# Side-Chain Replacements in a Nanobody Directed at a Rhizobiaceae DUF982 Domain-Containing Protein

The site asks one binding surface to solve several chemical problems at once. A strand of the target offers backbone hydrogen-bonding groups alongside nonpolar side chains. One nearby helix carries several acidic residues, and another region presents a mostly nonpolar patch. A binder must satisfy the polar groups, cover the greasy ones and place its charges with care.

The target is the DUF982 domain-containing protein from Rhizobiaceae, and the binder is a nanobody. No measurement supports the structures or the outcomes below; both are computed predictions.

Target sequence: MHIPDVPWSIAVSVRLQNGSEHIFHGPYDALDFLENEWPLRHGQKYHRAIRSCRAALNKMTPLAIAREDFIAACLEAGMPAKAMPPVFYTGTAGARSTR

Starting nanobody sequence: QVKLEESGGGSVQAGGSLRLSCAASGHTDRISSMGWFRQVPGKEREGVARIDSRLGQPWYADSVRDRFTISQDNAKNTVYLQMNSLKLEDTAIYYCTLVRPRRRYSGTEELVWGQGTQVTVSS

Structure prediction before any mutation:
Amino acid sequence: MHIPDVPWSIAVSVRLQNGSEHIFHGPYDALDFLENEWPLRHGQKYHRAIRSCRAALNKMTPLAIAREDFIAACLEAGMPAKAMPPVFYTGTAGARSTR
Amino acid sequence: QVKLEESGGGSVQAGGSLRLSCAASGHTDRISSMGWFRQVPGKEREGVARIDSRLGQPWYADSVRDRFTISQDNAKNTVYLQMNSLKLEDTAIYYCTLVRPRRRYSGTEELVWGQGTQVTVSS
């Protein structure tokens, strides 16, 4: 397991279908969720998010594009998602979010 | 599971003070931070104050800096928000929040919300 995630400067908060709210700090964790825990494995935005998160991890696409594509995929799947400024969870997360 | 119980809300005249409390119960051995958001109806929730559980380092929104003080009692897994010099603009529903790791070794975190407590400031 590599610490390859270059975190998003602004994380994404997602309300999952079971009602719990989770904070995603970068494309690595987002991709893990898309590939292993996604409620419906179809849809244009879903496939785009997988591609852009992979591309961002390979430095082929800007991190912000992957973040926006992840948000769009969440919304397509009926999971409200939005940018979550680091000040709302800064305890330990502030050290990871400065880049 | 972790549950948050808020108390201390209510009505007060401008210039007055209130103290909010929030106690966490359940699995509390992995708390990263606790804090407060507020929401005016029709607007987005905004952060007010947050405290790092390990270091006790507070953070404040600019709009409340020097008027509000966040503190914690780790023995009780409780966070407090002392709100002084209250203004009409501080009227909102105040939500306690708690951030914890979703899993060991995961970068993903869980954000837990309390039920909210009304604070009303009148002139």

Numbering runs sequentially along each chain and does not follow an antibody scheme. In the starting model, CDR3 of the binder lies along target strand residues Glu21 to Phe24, where Glu109 and Leu111 form backbone hydrogen bonds with Ile23 and Glu21. Binder Arg102 and Arg103 pair with target Glu37. Binder Arg50, in CDR2, reaches target Phe88 and Tyr89, while framework Arg45 sits near target Arg15, a like charge. Each trial below is compared with the incumbent, the best design so far.

## Trial 1. Leu111→Lys

This CDR3 replacement is computed to be strongly unfavorable, so the starting design remains the incumbent. Leu111 shares backbone hydrogen bonds with target Glu21 and covers Glu21 and Ile23. With Lys111 the model no longer settles on a reliable placement, so no new contacts can be read. A likely reason is that a charged side chain is a poor substitute for a nonpolar one beside Ile23.

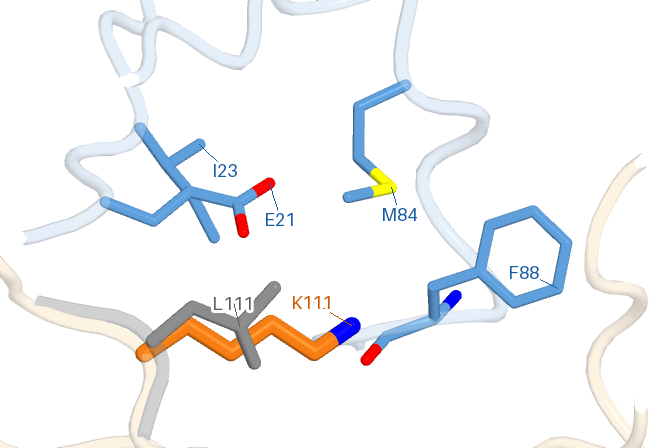
Leu111→Lys laid onto the earlier design's pose, with the old side chain gray, the new one orange and target residues Glu21, Ile23, Met84 and Phe88 blue. Here and below, any dashes link polar atoms that lie close in one sampled model; only those that persist from model to model count as bonds in the text.

## Trial 2. Arg50→Leu

Strongly unfavorable is the computed verdict on this CDR2 replacement, and the incumbent stands. The Arg50 side chain hydrogen-bonds to the backbone of target Phe88 and rests against Phe88 and Tyr89. Leu50 yields no dependable modelled complex. Leucine could still offer nonpolar contact but cannot form the hydrogen bond, which probably contributes to the loss.

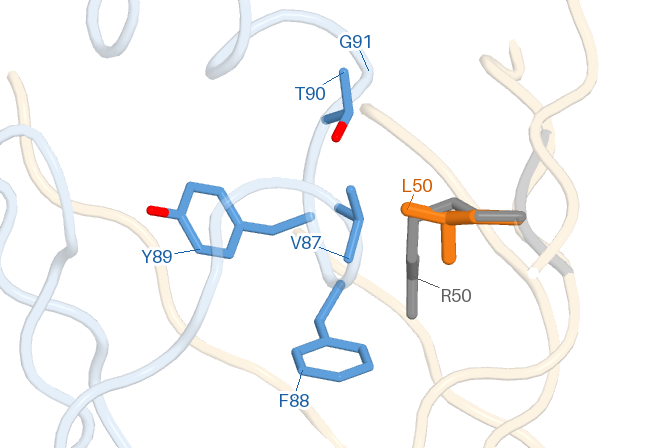
Arg50→Leu laid onto the earlier design's pose, with target residues Val87, Phe88, Tyr89, Thr90 and Gly91.

## Trial 3. Gly107→His and Glu109→Asp

Together, these CDR3 replacements are computed to be favorable, and both are carried forward in a new incumbent. Gly107 only grazes the target, whereas His107 contacts target Ile3 and Asp29, and its backbone hydrogen-bonds to His25. Asp109 keeps the backbone pairing with Ile23 and the hydrogen bond to His25, and adds contact with Ile23. The larger side chain at position 107 may help by supplying surface that glycine lacks, but the trial cannot divide the gain between the two changes.

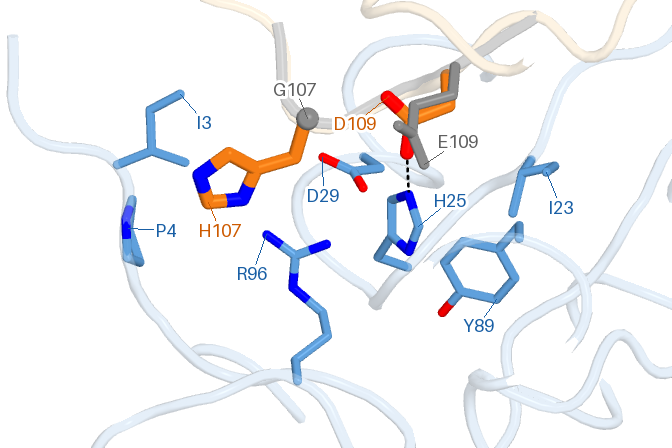
Gly107→His and Glu109→Asp, with target residues Ile3, Pro4, Ile23, His25, Asp29, Tyr89 and Arg96.

## Trial 4. His107→Arg

This replacement is computed to be neutral, and His107 is retained. The histidine's contacts with target Ile3 and Asp29, and its backbone hydrogen bond to His25, give way to light touches spread over several residues, including Pro4, Asp5 and Tyr28. The wider reach of arginine may offset the firmer contacts it gives up.

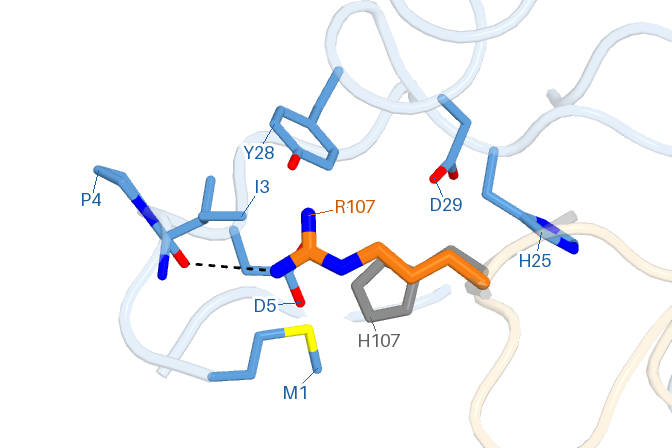
His107→Arg, with target residues Met1, Ile3, Pro4, Asp5, His25, Tyr28 and Asp29.

## Trial 5. Ser33→Pro

In CDR1, this replacement is computed to be strongly unfavorable and is not kept. The Ser33 side chain hydrogen-bonds to the backbone of target Tyr89, and the residue also lies against Thr90. Pro33 leaves the model without a trustworthy arrangement. Proline has no side-chain hydroxyl to replace serine's, a plausible part of the penalty.

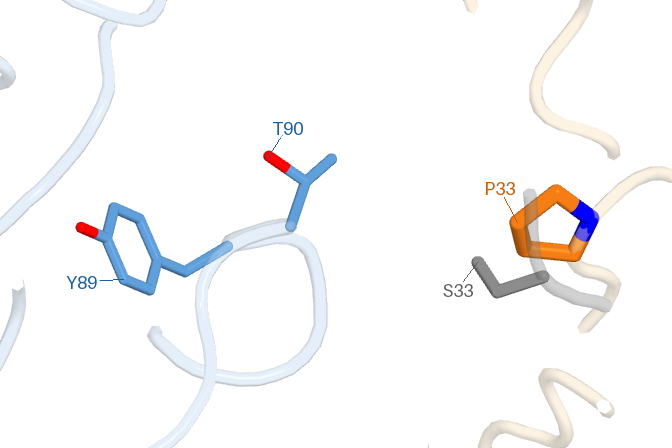
Ser33→Pro, with target residues Tyr89 and Thr90.

## Trial 6. Thr108→Arg

Here the CDR3 replacement is computed to be favorable, and Arg108 joins the incumbent. Thr108 touches target His22 and Phe24. Arg108 keeps both contacts, adds Asp29 and Phe33, hydrogen-bonds to His22 and forms salt bridges with Asp32 and Glu37. The likely reason is simple: a long, positively charged side chain suits an acidic helix.

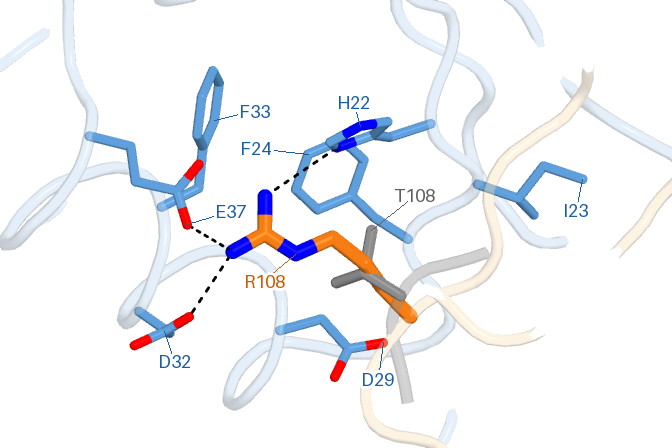
Thr108→Arg, with target residues His22, Ile23, Phe24, Asp29, Asp32, Phe33 and Glu37.

## Trial 7. Ser33→Leu and Asp52→Phe

The pair is computed to be strongly unfavorable, leaving the incumbent unchanged. Leu33 contacts target Tyr89 but loses serine's hydrogen bond to that residue's backbone. In CDR2, Phe52 gains contact with Thr90, which Asp52 only grazes. The whole pose also shifts, and Arg50 loses contact with Tyr89, Thr90 and Gly91. Extra nonpolar surface apparently does not repay these polar and positional losses, although the two replacements cannot be judged separately here.

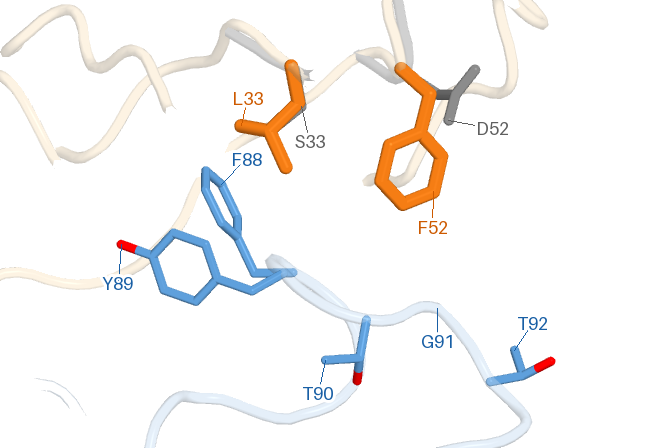
Ser33→Leu and Asp52→Phe, with target residues Phe88, Tyr89, Thr90, Gly91 and Thr92.

## Trial 8. Val99→Gly and Arg108→Glu

Both replacements lie in CDR3, and in combination they are computed to be strongly unfavorable. Neither is adopted. Val99 covers target Tyr89, while Arg108 bridges Asp32 and Glu37. The variant has no reliable modelled pose, so its own contacts cannot be described. Removing nonpolar surface and reversing a charge near acidic residues are both plausible causes, but the pair does not separate them.

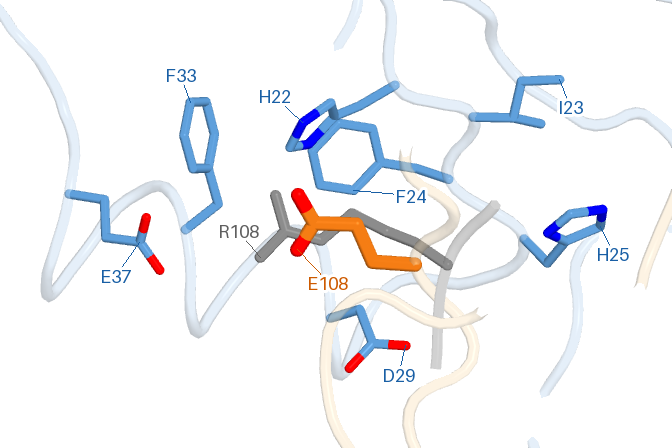
Arg108→Glu, with target residues His22, Ile23, Phe24, His25, Asp29, Phe33 and Glu37.

## Trial 9. His107→Arg

Tried again, now with Arg108 present, this replacement is once more computed to be neutral, and His107 stays. In this incumbent His107 makes only light contacts. Arg107 gains a salt bridge with target Asp5 and a backbone hydrogen bond to His25. Elsewhere, binder Arg103 loses its salt bridge with Asp32, and Arg108 loses contact with Asp29. One ionic contact may simply be traded for another.

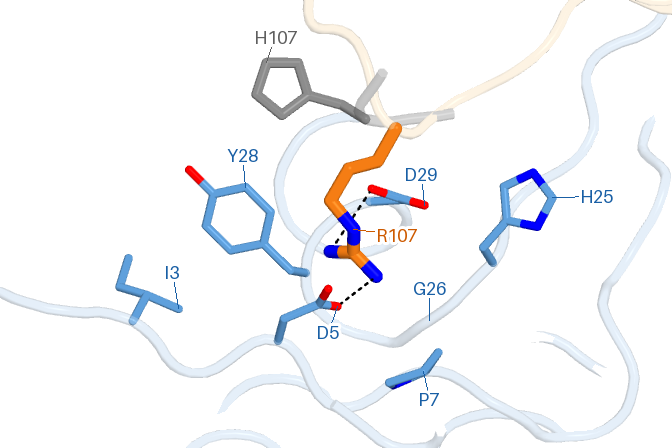
His107→Arg, with target residues Ile3, Asp5, Pro7, His25, Gly26, Tyr28 and Asp29.

## Trial 10. Arg108→Trp

The computed result for this replacement is strongly unfavorable, and Arg108 remains. Trp108 still hydrogen-bonds to target His22 and covers His22, Phe24 and Phe33, but it cannot form arginine's salt bridges with Asp32 and Glu37. Binder Arg103 also loses its bridge to Asp32. Aromatic bulk seems a poor exchange for positive charge here.

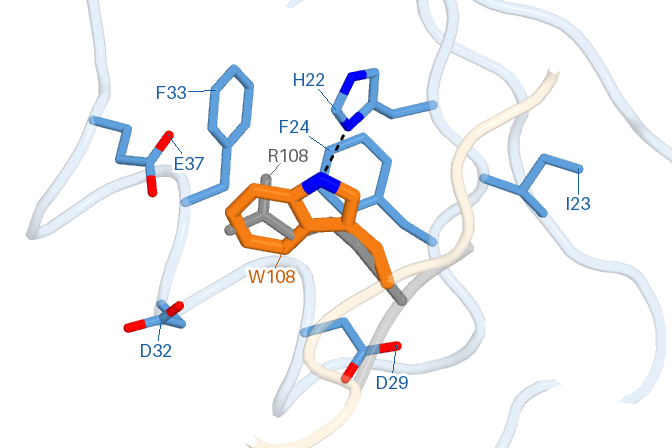
Arg108→Trp, with target residues His22, Ile23, Phe24, Asp29, Asp32, Phe33 and Glu37.

## Trial 11. Glu110→Lys and Leu111→Thr

These neighboring CDR3 replacements are jointly computed to be strongly unfavorable, and the incumbent is kept. Glu110 lies against target His22, while Leu111 pairs with the Glu21 backbone and covers Ile23. The model finds no convincing pose for the variant. Threonine's smaller, more polar side chain may cover Ile23 less well, but the share due to Lys110 is unknown.

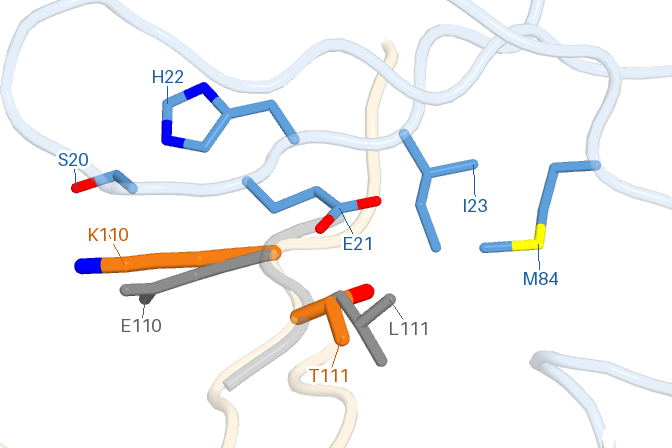
Glu110→Lys and Leu111→Thr laid onto the earlier design's pose, with target residues Ser20, Glu21, His22, Ile23 and Met84.

## Trial 12. Arg50→Met

This replacement is computed to be strongly unfavorable, so Arg50 is retained. Met50 contacts target Val87 and Phe88 but loses the hydrogen bond to the Phe88 backbone and the contacts with Tyr89, Thr90 and Gly91. The pose moves, and Ser33 loses its hydrogen bond to Tyr89. As with leucine, nonpolar contact alone does not appear to replace arginine's polar role.

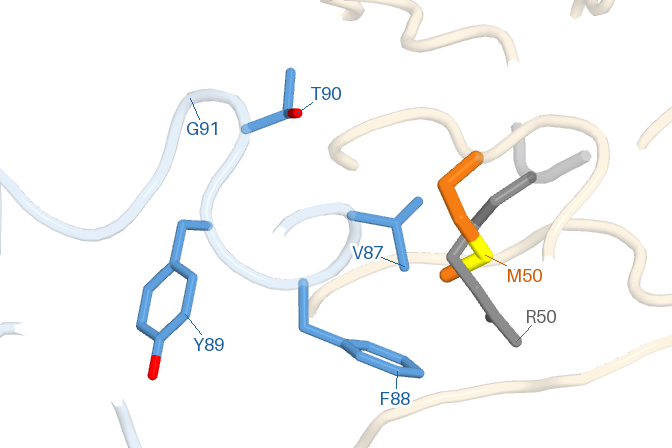
Arg50→Met, with target residues Val87, Phe88, Tyr89, Thr90 and Gly91.

## Trial 13. Arg50→Ser and Asp109→Pro

Computed as a pair, these replacements are strongly unfavorable, and neither is carried forward. Arg50 anchors the region around target Phe88. Asp109 pairs with the Ile23 backbone, hydrogen-bonds to His25 and forms a salt bridge with Arg96. No stable placement emerges for the variant. Ser50 is much shorter than arginine and Pro109 lacks aspartate's charge, but the blame cannot be divided.

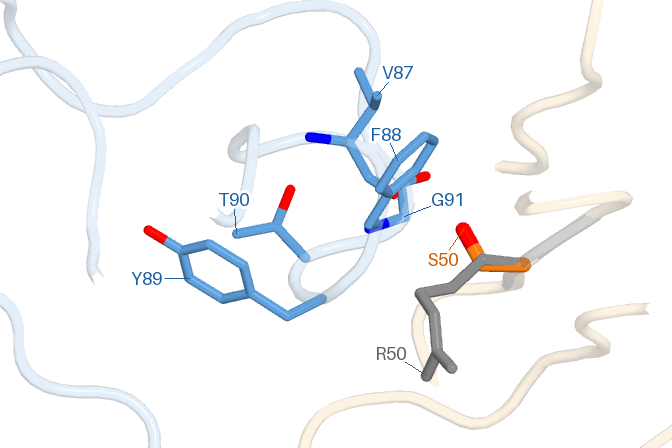
Arg50→Ser laid onto the earlier design's pose, with target residues Val87, Phe88, Tyr89, Thr90 and Gly91.

## Trial 14. Arg108→Glu

Alone, this replacement is computed to be unfavorable, and the incumbent stands. Glu108 keeps a hydrogen bond to target His22 and contact with Phe24, but its negative charge now lies near Asp32 and Glu37. Repulsion between like charges is the probable reason. The drop is smaller than when Val99→Gly accompanies it, which hints that losing Val99 carries a cost of its own.

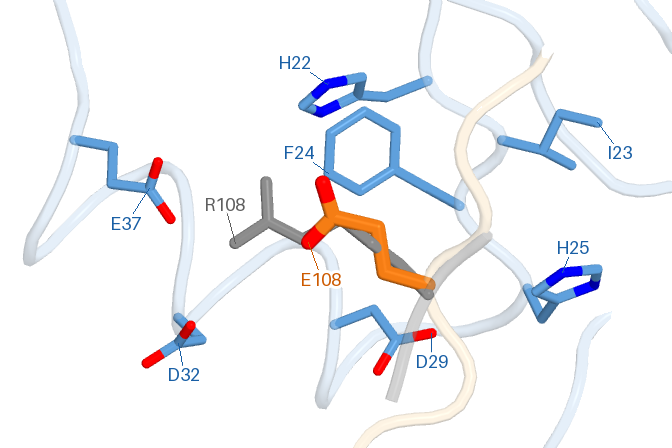
Arg108→Glu, with target residues His22, Ile23, Phe24, His25, Asp29, Asp32 and Glu37.

## Trial 15. Asp52→Leu

This CDR2 replacement is computed to be unfavorable and is dropped. Asp52 has only slight contact with target Thr90, and Leu52 has no lasting contact at all. The larger changes are elsewhere: Ser33 and Arg50 lose their hydrogen bonds to the backbones of Tyr89 and Phe88. The contacts do not show how position 52 causes this.

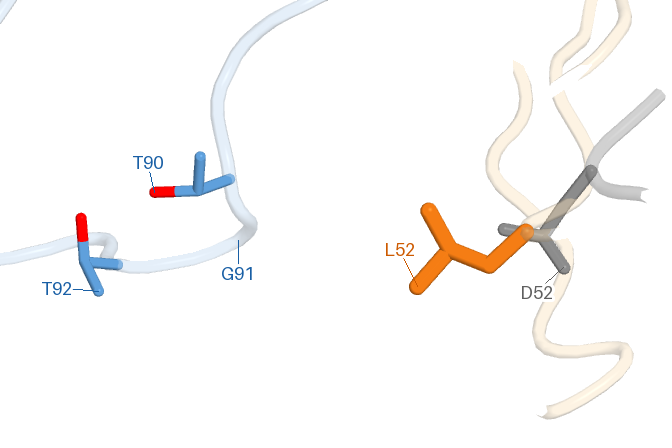
Asp52→Leu, with target residues Thr90, Gly91 and Thr92.

## Trial 16. Arg103→Ser and Arg108→Asn

For this CDR3 pair the computed outcome is unfavorable, and both arginines stay. Ser103 loses the salt bridge with target Asp32 and finds no steady partner. Asn108 retains a hydrogen bond to His22 and contact with Phe24, but not the bridges to Asp32 and Glu37. Removing two positive charges opposite acidic residues probably explains much of the decline, though not which arginine matters more.

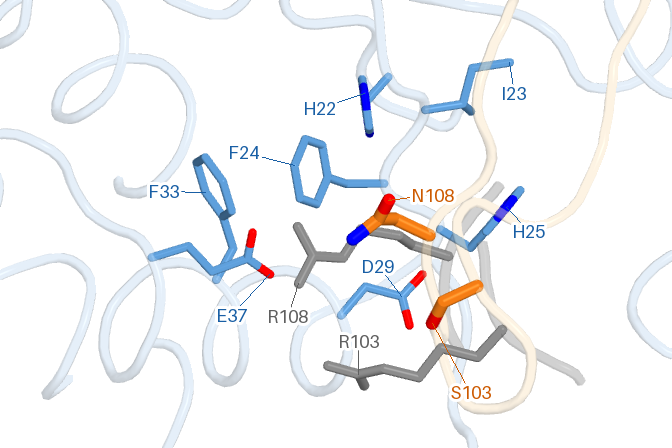
Arg103→Ser and Arg108→Asn, with target residues His22, Ile23, Phe24, His25, Asp29, Phe33 and Glu37.

## Trial 17. Arg102→Tyr

This CDR3 replacement is computed to be favorable, and Tyr102 enters the incumbent. Arg102 lies against target His22 and forms a salt bridge with Glu37. Tyr102 keeps the His22 contact and exchanges the bridge for a hydrogen bond to Glu37, while binder Ser106 gains a hydrogen bond to Asp29. An aromatic side chain that can also hydrogen-bond plausibly suits this mixed surface.

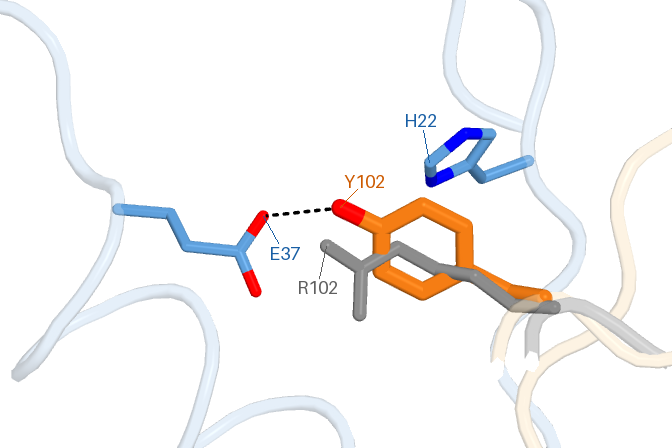
Arg102→Tyr, with target residues His22 and Glu37.

## Trial 18. Ser33→Met and Tyr105→Ile

Together, these CDR1 and CDR3 replacements are computed to be unfavorable, and the incumbent is unchanged. Met33 contacts target Phe88 but gives up serine's hydrogen bond to the Tyr89 backbone. Position 105 only skims the target before and after. Arg50 shifts its hydrogen bond from the Phe88 backbone to that of Val87. Loss of the serine hydroxyl is a likely contributor, but the effect of Ile105 is not isolated.

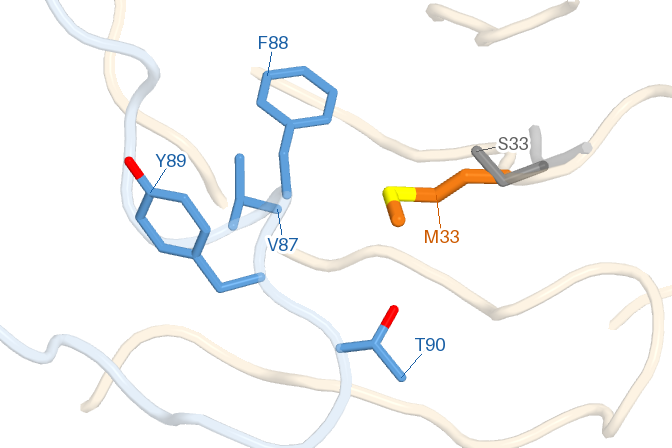
Ser33→Met, with target residues Val87, Phe88, Tyr89 and Thr90.

## Trial 19. Asp109→Trp

At this CDR3 position the replacement is computed to be unfavorable, and Asp109 is kept. Trp109 preserves the backbone pairing with target Ile23 and contacts His25, Tyr89 and Thr90. It loses the hydrogen bond to His25 and the salt bridge with Arg99, and Ser106 no longer hydrogen-bonds to Asp29. Added aromatic surface seems not to compensate for the missing negative charge.

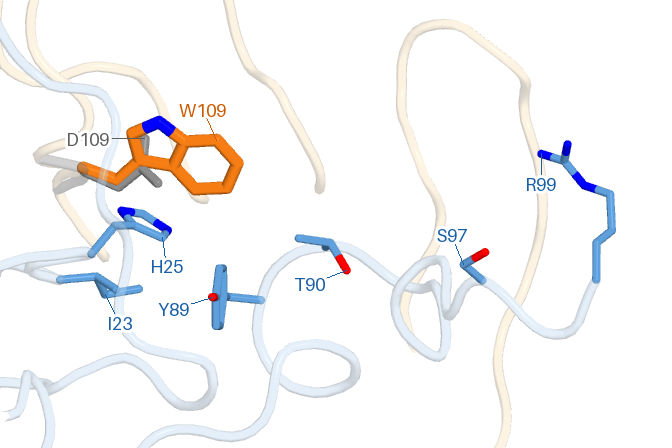
Asp109→Trp, with target residues Ile23, His25, Tyr89, Thr90, Ser97 and Arg99.

## The resulting design

The overall best design is the incumbent from Trial 17. It carries Arg102→Tyr, Gly107→His, Thr108→Arg and Glu109→Asp, and is computed to be strongly favorable relative to the starting nanobody.

Final nanobody sequence: QVKLEESGGGSVQAGGSLRLSCAASGHTDRISSMGWFRQVPGKEREGVARIDSRLGQPWYADSVRDRFTISQDNAKNTVYLQMNSLKLEDTAIYYCTLVRPYRRYSHRDELVWGQGTQVTVSS

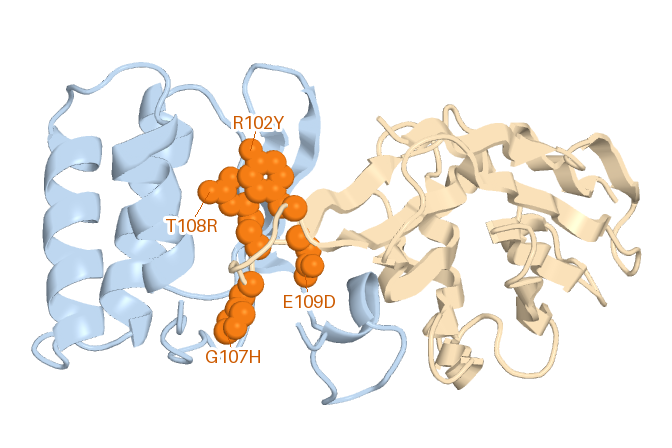
The whole final complex, with the target pale blue, the binder pale orange and the side chains that differ from the start shown as orange spheres.

## What this target wants from a binder

The predictions favor a CDR3 that lies along target strand residues Glu21 to Phe24 and places positive charge near Asp32 and Glu37. At binder position 108, arginine is preferred to every alternative tried. Glutamate brings a like charge, and tryptophan covers surface without supplying charge; asparagine was tested only alongside the loss of Arg103. Position 102 favors tyrosine over arginine, so more positive charge is not always better.

Leu111 appears to need a nonpolar side chain, although threonine was tested only with Glu110→Lys. Aspartate at position 109 suits the surroundings of His25 and Arg99. Its advantage over glutamate is uncertain because Gly107→His came with it. Position 107 tolerates either histidine or arginine.

Around target Phe88 to Thr90, the predictions favor keeping Arg50 and Ser33, whose side chains hydrogen-bond to the target backbone. Nonpolar replacements at either position fare poorly, though some were tested in pairs. Asp52 is also best left alone, despite its slight contact, and Val99 probably contributes nonpolar cover.

The main thing to avoid is trading a well-placed polar or charged contact for greasy bulk. Negative charge facing the acidic helix is also disfavored. Framework Arg45 remains close to target Arg15, and since no trial replaces it, whether relieving that like-charge contact would help is an open question.